Researcher: The target is the Group-specific protein from Bacillaceae.

Target sequence: MFDPTAFDNMKVILEGLIYDKDLDGEYEIIDRNDYVNLSKMDRLFSIQFKKLSKLSYTTSCKITMSTTASDLFKELINGNTDVGCFIEFEFFLPKTMEIEIIQRSLLLFQNKTNEQYTPFYNIKQSILDKNKIESSVNIKFKAKMTEDDFDKIEELVHIAEIMLQWYDEQTLKEI

Starting minibinder sequence: MRVRVDSPIPLPDDVRVLIAPRPGEDRGYAEVTASDGRQYFARAVRDADGDWTATVYIPRRFR

Backbone model:
Amino acid sequence: MFDPTAFDNMKVILEGLIYDKDLDGEYEIIDRNDYVNLSKMDRLFSIQFKKLSKLSYTTSCKITMSTTASDLFKELINGNTDVGCFIEFEFFLPKTMEIEIIQRSLLLFQNKTNEQYTPFYNIKQSILDKNKIESSVNIKFKAKMTEDDFDKIEELVHIAEIMLQWYDEQTLKEI
Amino acid sequence: MRVRVDSPIPLPDDVRVLIAPRPGEDRGYAEVTASDGRQYFARAVRDADGDWTATVYIPRRFR
Repeated sequence: MFDPTAFDNMKVILEGLIYDKDLDGEYEIIDRNDYVNLSKMDRLFSIQFKKLSKLSYTTSCKITMSTTASDLFKELINGNTDVGCFIEFEFFLPKTMEIEIIQRSLLLFQNKTNEQYTPFYNIKQSILDKNKIESSVNIKFKAKMTEDDFDKIEELVHIAEIMLQWYDEQTLKEI
Repeated sequence: MRVRVDSPIPLPDDVRVLIAPRPGEDRGYAEVTASDGRQYFARAVRDADGDWTATVYIPRRFR
């Protein structure tokens, strides 16, 4: 059985937890996307948010939920109930950081979750404007999340809040 | 079970509502999807009759 309600329920919970923080004035939602990749038959939802701050340079977090073509085909062919979504975080840094600082951030992240993950440090340099550098830390959970459990999704948001605070503190120390 | 939608902005008459109740509570979250595919976030509250009201919220950046 294809169960699109499991993905949608998880999405609604994730959105709700973050929207509540936007309503309360703690955070600001800055982007939201729900995609279907027609070529790959993947579905992807993302929501991006940052601490509400008068400072001009703050870290933002994007949480992404995605399904793969394999999961979609399993549901269509044999009604497989083992459908889940992959979770990843991306922290967009206001400036590049030394690799040692990034490694310390990952120790903090590891302390807050029992999940295995694959981390990346991304740097994107504009060819035409050498002062334009974008950097981010991307953390991809290895296991699928298969349940629309409120508490587990609250943990994702809580981890993101801890990391946002930590990265913003590191940015202020370099001033 | 009825679902009523309250919104600070005009919505089409035909919307879909998905409610994610908080466990053990008469409240939760909802998504209101318009026929054009636009998605609106809502808080959901259930009354004593078991009917839900979804109140749409527009994020600060987009007000």

Modeller: Every structure and outcome here is a computed prediction, with nothing measured in a lab.

Researcher: With the starting design as the reference, what does the binder mutation E31R do?

Modeller: It is predicted to weaken binding. On the binder's third strand, E31 forms a salt bridge with target K11, despite lying near target E15. Arginine pairs with target D8 instead, but brings its positive charge close to target K11 and R43. Trading attraction to K11 for repulsion probably outweighs the new pairing.

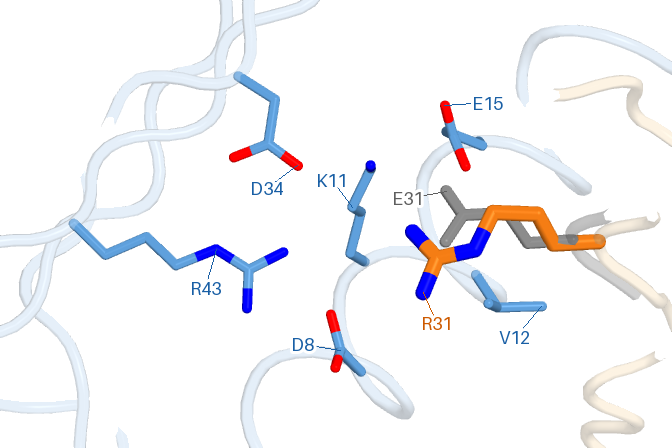
E31R near target D8, K11, E15 and R43, with the old side chain gray, the new one orange and target residues blue. In every panel, a dashed line is a polar contact in that particular model; the text follows the consensus of the predictions, so the two can differ.

Researcher: What about F41D, on the fourth strand?

Modeller: That candidate is far less likely to bind, by the model. F41 rests against E15, G16 and Y19 on a target helix, whereas the aspartate version cannot be placed reliably. It seems costly to remove a ring that covers the helix and put a negative charge beside target E15.

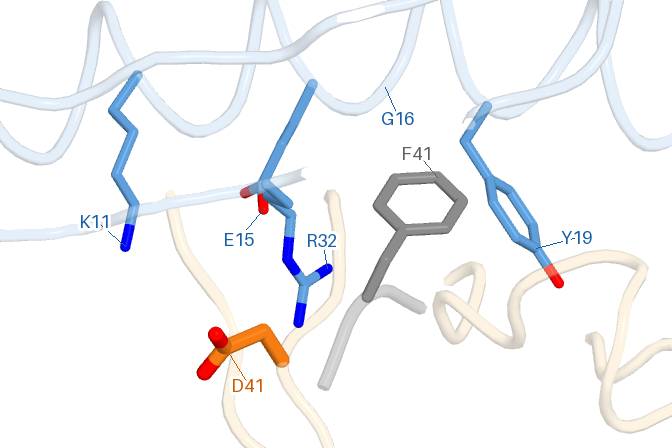
F41D with target E15, G16 and Y19.

Researcher: How does R22H fare?

Modeller: Predicted binding is about the same, so the reference stays. In this binder loop, arginine touches target F150 and makes a salt bridge with target E154. Histidine keeps only the F150 contact, which suggests that the bridge contributes little.

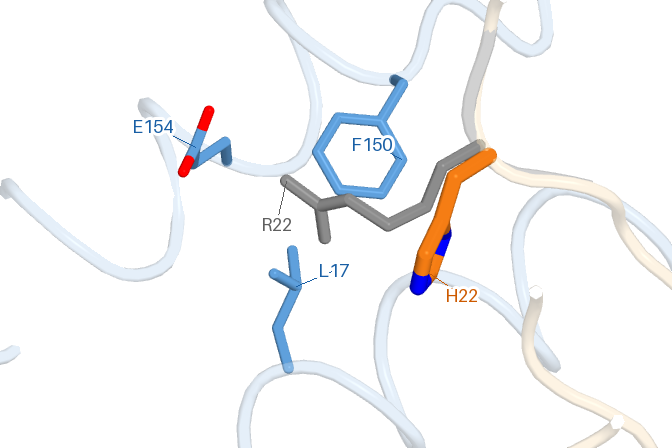
R22H with target L17, F150 and E154.

Researcher: And P59R, in the loop near the binder's C-terminus?

Modeller: It is predicted to impair binding severely. P59 sits against target Y19 and I29, and with arginine no dependable bound arrangement emerges. Proline offers a compact nonpolar surface and restricts the backbone, and a long, flexible, charged residue may sacrifice both.

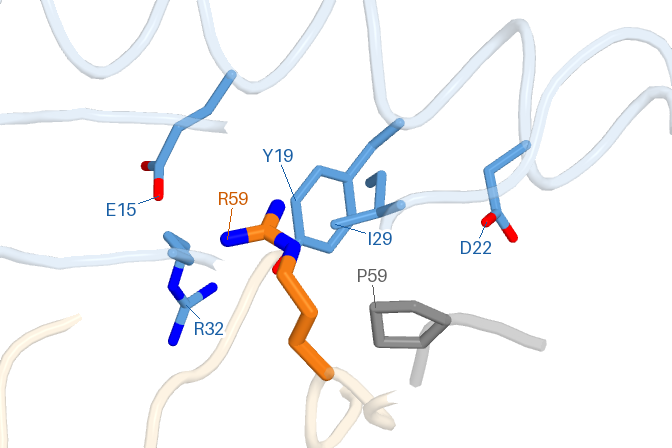
P59R laid onto the earlier design's pose, with target Y19, D22 and I29.

Researcher: What happens with P59L?

Modeller: This candidate is also predicted to bind much more weakly, and its placement is again uncertain. Leucine is nonpolar, so hydrophobicity alone appears insufficient beside target Y19 and I29. Together, the two mutations point to proline's shape or its hold on the loop.

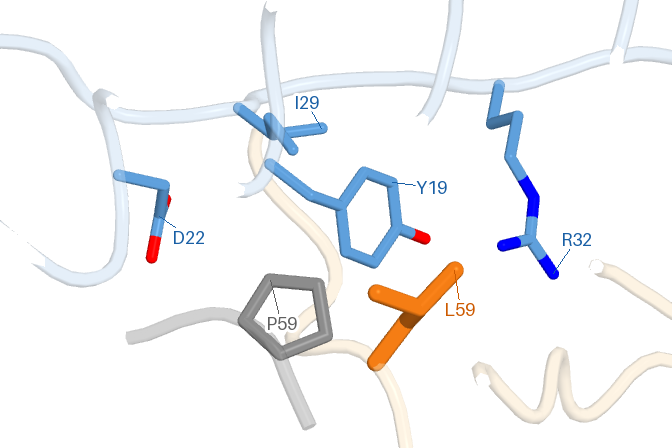
P59L laid onto the earlier design's pose, with target Y19 and I29.

Researcher: What does I19V do on the second strand?

Modeller: It is predicted to strengthen binding, and this candidate becomes the reference. Neither side chain has a lasting contact with the target, and binder R22 loses its salt bridge to target E154. The contacts do not explain the gain.

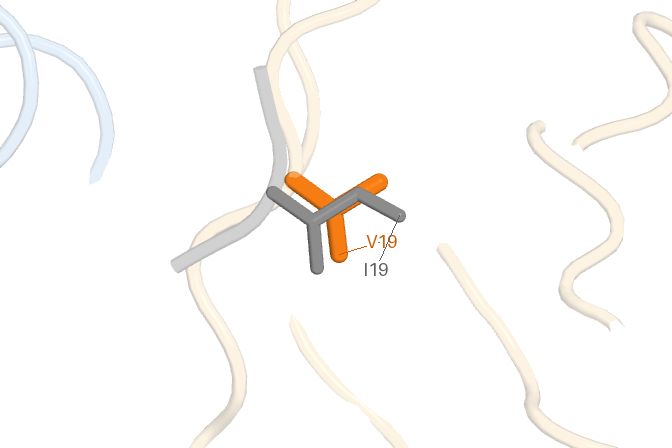
I19V, with no target residue near enough to be drawn.

Researcher: How about A30S, on the third strand?

Modeller: By the model, it is far less likely to bind. A30 only grazes target V12, yet the serine version has no reliable placement. So small a contact hardly accounts for that. The added hydroxyl might disturb the binder's own packing, but this is conjecture.

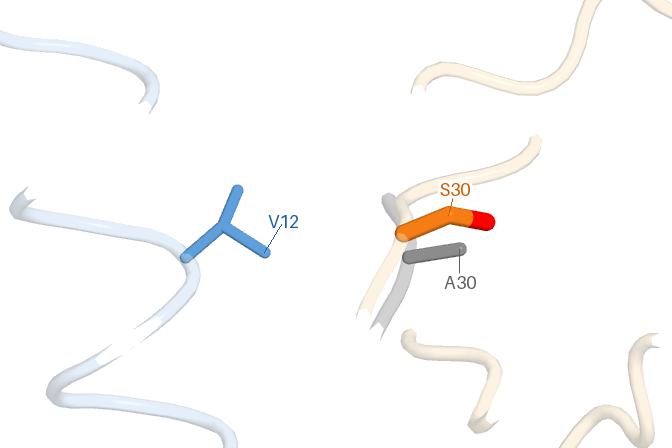
A30S with target V12.

Researcher: What is the effect of R27K?

Modeller: It is predicted to diminish binding. On the third strand, R27 just brushes target D20, while lysine makes no consistent target contact. Both are positive, so arginine's reach or broader charged tip may matter, though the evidence is thin.

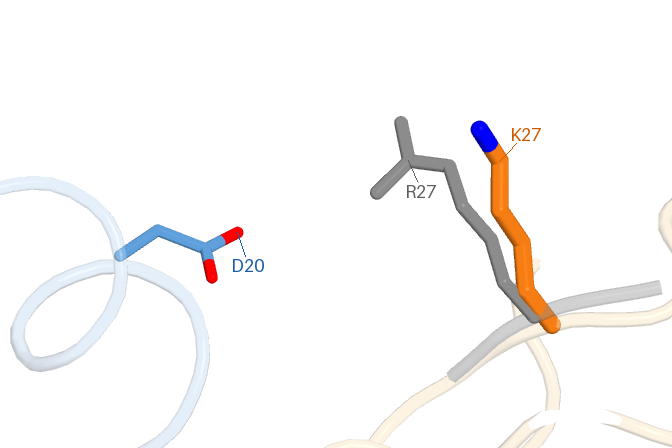
R27K with target D20.

Researcher: And A20F, on the second strand?

Modeller: That candidate is predicted to bind more weakly. Alanine touches target V12, and phenylalanine also reaches target P4, D8 and N9. However, binder L18 loses target D8 and V12, and binder P23 loses target F150. The large ring seems to win its contacts at its neighbours' expense.

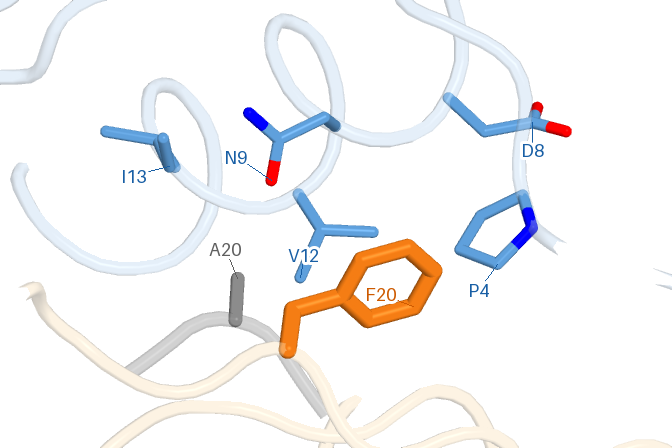
A20F with target P4, D8, N9 and V12.

Researcher: What does L18R do on that same strand?

Modeller: It is predicted to impair binding. L18 lies against target P4, D8 and V12. Arginine gives up P4 but adds a salt bridge to D8 and a hydrogen bond to target N9. Elsewhere, binder Y57 loses its hydrogen bonds to target D22 and the backbone of target L23, so the local gains may not repay the wider cost.

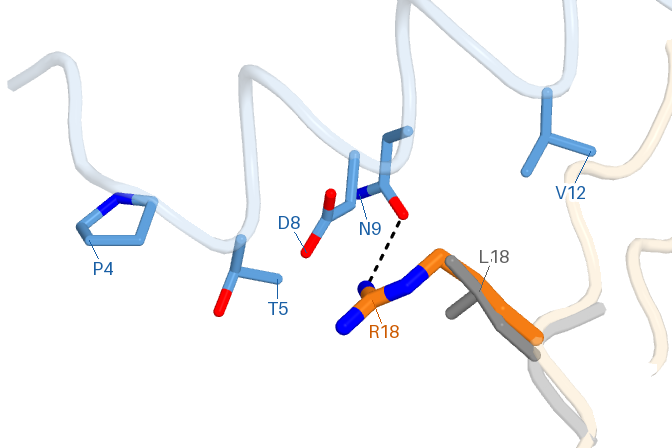
L18R with target P4, D8, N9 and V12.

Researcher: How does R16L, also on the second strand, turn out?

Modeller: It is predicted to weaken binding sharply. Neither residue holds a contact with the target. Binder Y57 comes away from target D22 and binder R43 from target L23, although binder R22 regains its bridge to target E154. The effect looks indirect, and the contacts leave its size unexplained.

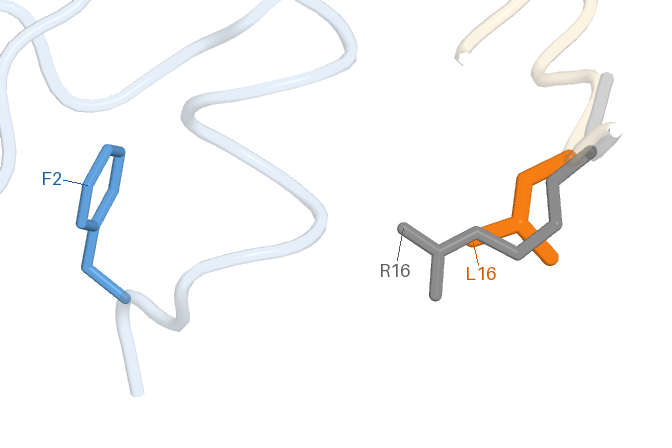
R16L with target F2.

Researcher: What about F41H?

Modeller: It is predicted to improve binding, making I19V/F41H the reference. Histidine keeps phenylalanine's contacts with target E15, G16 and Y19 and adds target V12. Binder F62 also gains target I29, while binder L18 loses V12. A smaller, more polar ring may suit a patch where a glycine lies beside a charged glutamate.

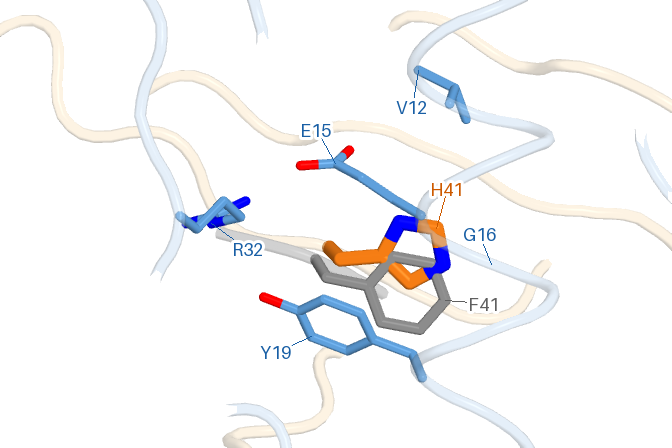
F41H with target V12, E15, G16 and Y19.

Researcher: How does L18R behave in this reference?

Modeller: It again makes the design less likely to bind, by the model. Here leucine touches only target D8. Arginine keeps that contact and adds the D8 salt bridge and the hydrogen bond to target N9, with no losses elsewhere. The contacts don't explain this result, and the earlier disturbance of binder Y57 is unlikely to be the whole story.

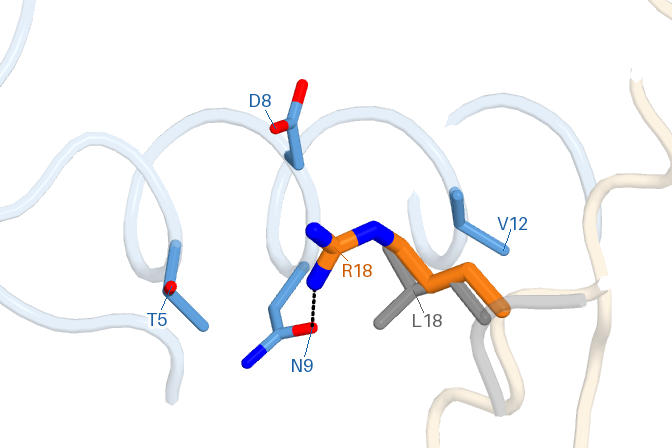
L18R with target T5, D8, N9 and V12.

Researcher: What happens with A20V?

Modeller: This candidate is predicted to bind more tightly, so the reference is now I19V/A20V/F41H. Alanine reaches only target V12, whereas valine nestles among target N9, V12, I13 and F150. Binder R43 does lose its contact with target L23. Valine probably fills space that alanine leaves empty, without the crowding that phenylalanine seems to cause.

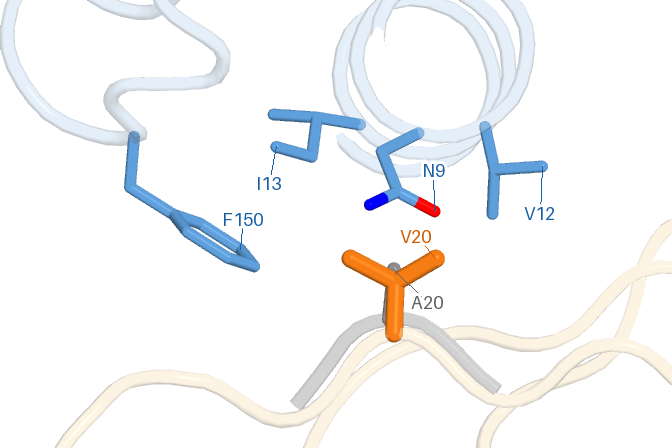
A20V with target N9, V12, I13 and F150.

Researcher: And Q39E, on the fourth strand?

Modeller: Predicted binding is essentially unchanged, and the reference keeps Q39. Glutamine hydrogen bonds to target K11 and D34. Glutamate forms a salt bridge with K11 but sets its negative charge against D34, and those effects may cancel. The backbone hydrogen bond to target R32 is present with either residue.

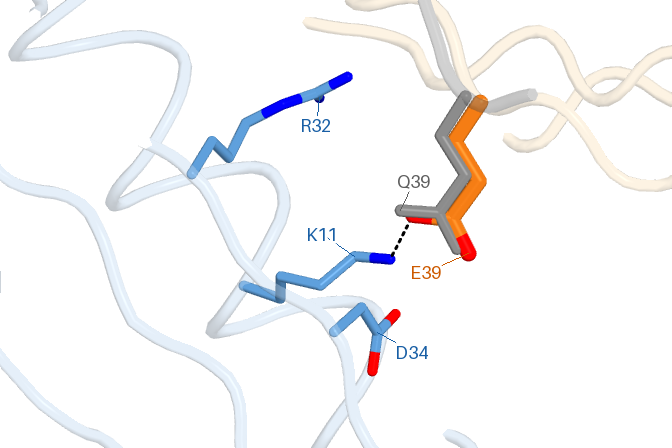
Q39E with target K11, R32 and D34.

Researcher: What does R60K do in the C-terminal loop?

Modeller: It is predicted to diminish binding. R60 holds target D22 through a salt bridge and hydrogen bonds involving both backbones, and it leans on target L52. Lysine scarcely reaches D22, and binder Y57 loses its bond to the backbone of target L23. Positive charge alone apparently cannot replace arginine's shape and hydrogen bonding.

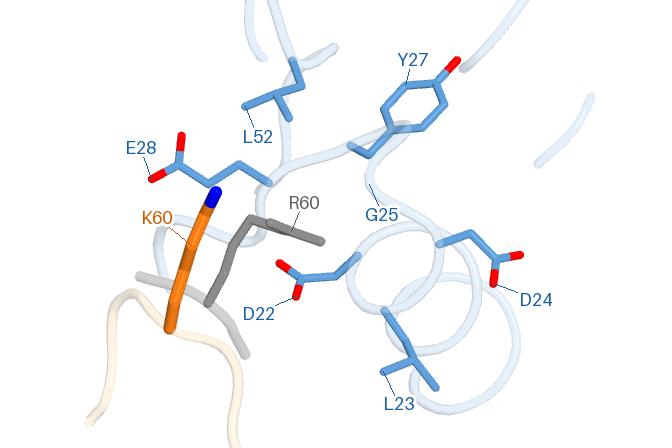
R60K with target D22, L23 and L52.

Researcher: How does Y29N fare on the third strand?

Modeller: By the model, that candidate is less likely to bind. Y29 covers target G16, L17, D20 and F150 and hydrogen bonds to D20. Asparagine only skims target V12 and G16, and binder V20 and P23 both lose target F150. The tyrosine ring probably supports this whole cluster in a way a short amide cannot.

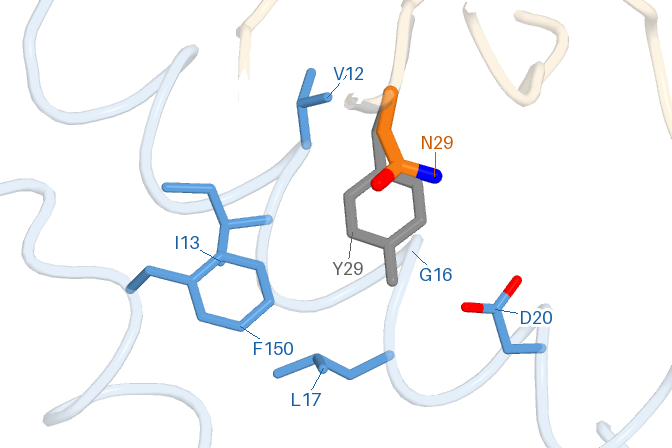
Y29N with target V12, G16, L17, D20 and F150.

Researcher: What is the effect of L18K?

Modeller: It is predicted to weaken binding greatly. Leucine's contact with target D8 disappears, and lysine finds no stable partner. The binder shifts on the target, with its R60 no longer packed against target D22 and its F62 parted from target I29 and I30. Taken with L18R, this suggests that long, positive side chains suit position 18 poorly, despite the nearby aspartate.

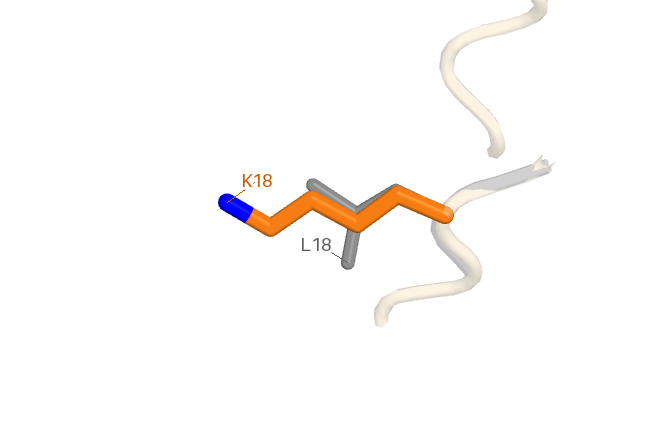
L18K with the old binder laid onto the new pose and no target residue near enough to be drawn.

Researcher: What about H41Y?

Modeller: That candidate is predicted to bind far more weakly. Histidine touches target V12, E15, G16 and Y19. Tyrosine keeps only G16 and Y19, while gaining a hydrogen bond to target D20. Since phenylalanine is tolerated here, the extra hydroxyl may force the ring into a less suitable position.

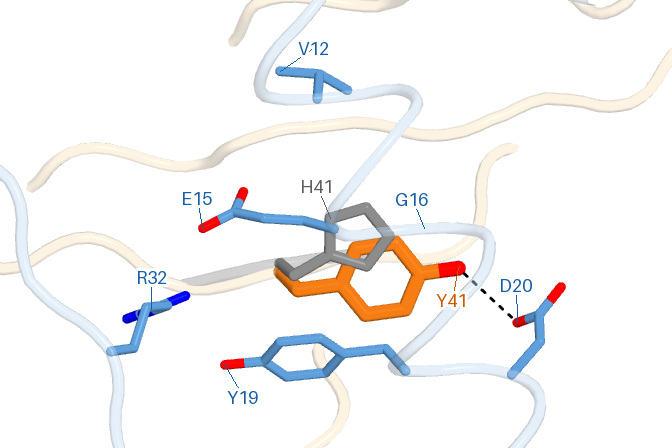
H41Y with target V12, E15, G16, Y19 and D20.

Researcher: Which design comes out best overall?

Modeller: I19V/A20V/F41H. It is predicted to bind much more tightly than the starting design, and its interface is modelled with confidence.

Final sequence: MRVRVDSPIPLPDDVRVLVVPRPGEDRGYAEVTASDGRQYHARAVRDADGDWTATVYIPRRFR

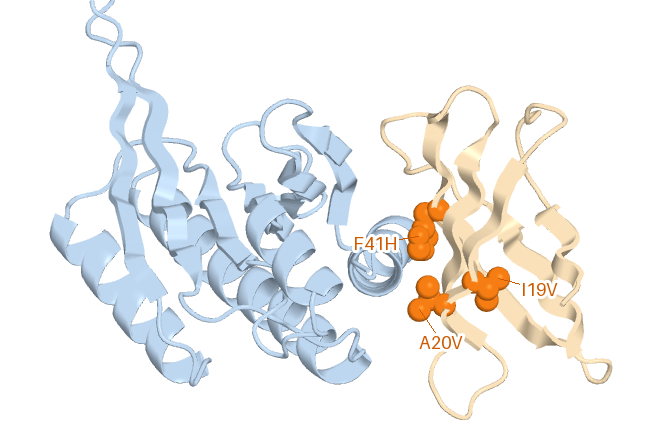
The whole final complex, with the target pale blue, the binder pale orange and the I19V/A20V/F41H side chains as orange spheres.

Researcher: So what does this target want from a binder?

Modeller: The predictions favor strands that fit closely against the target's helical surface around V12, G16 and Y19, and against nearby F150. At binder position 41 that means a compact ring, with histidine preferred to phenylalanine, and tyrosine and aspartate strongly disfavored. Position 20 does best with valine, a nonpolar residue between alanine and phenylalanine in size. Position 29 favors tyrosine over asparagine, probably for its broad packing and its bond to target D20.

In the binder's C-terminal loop, the predictions favor proline at 59 against target Y19 and I29, and arginine at 60 against target D22. Binder Y57, R61 and F62 extend that patch, although no mutation tests them directly. Glutamate at binder position 31 suits target K11, while position 39 accepts glutamine or glutamate and position 22 accepts arginine or histidine.

They argue against arginine at binder position 31, and against replacing binder L18 with arginine or lysine, even when a new salt bridge appears. They also favor binder V19, R16, R27 and A30, which touch the target little or not at all, so a position with few contacts should not be assumed free to change.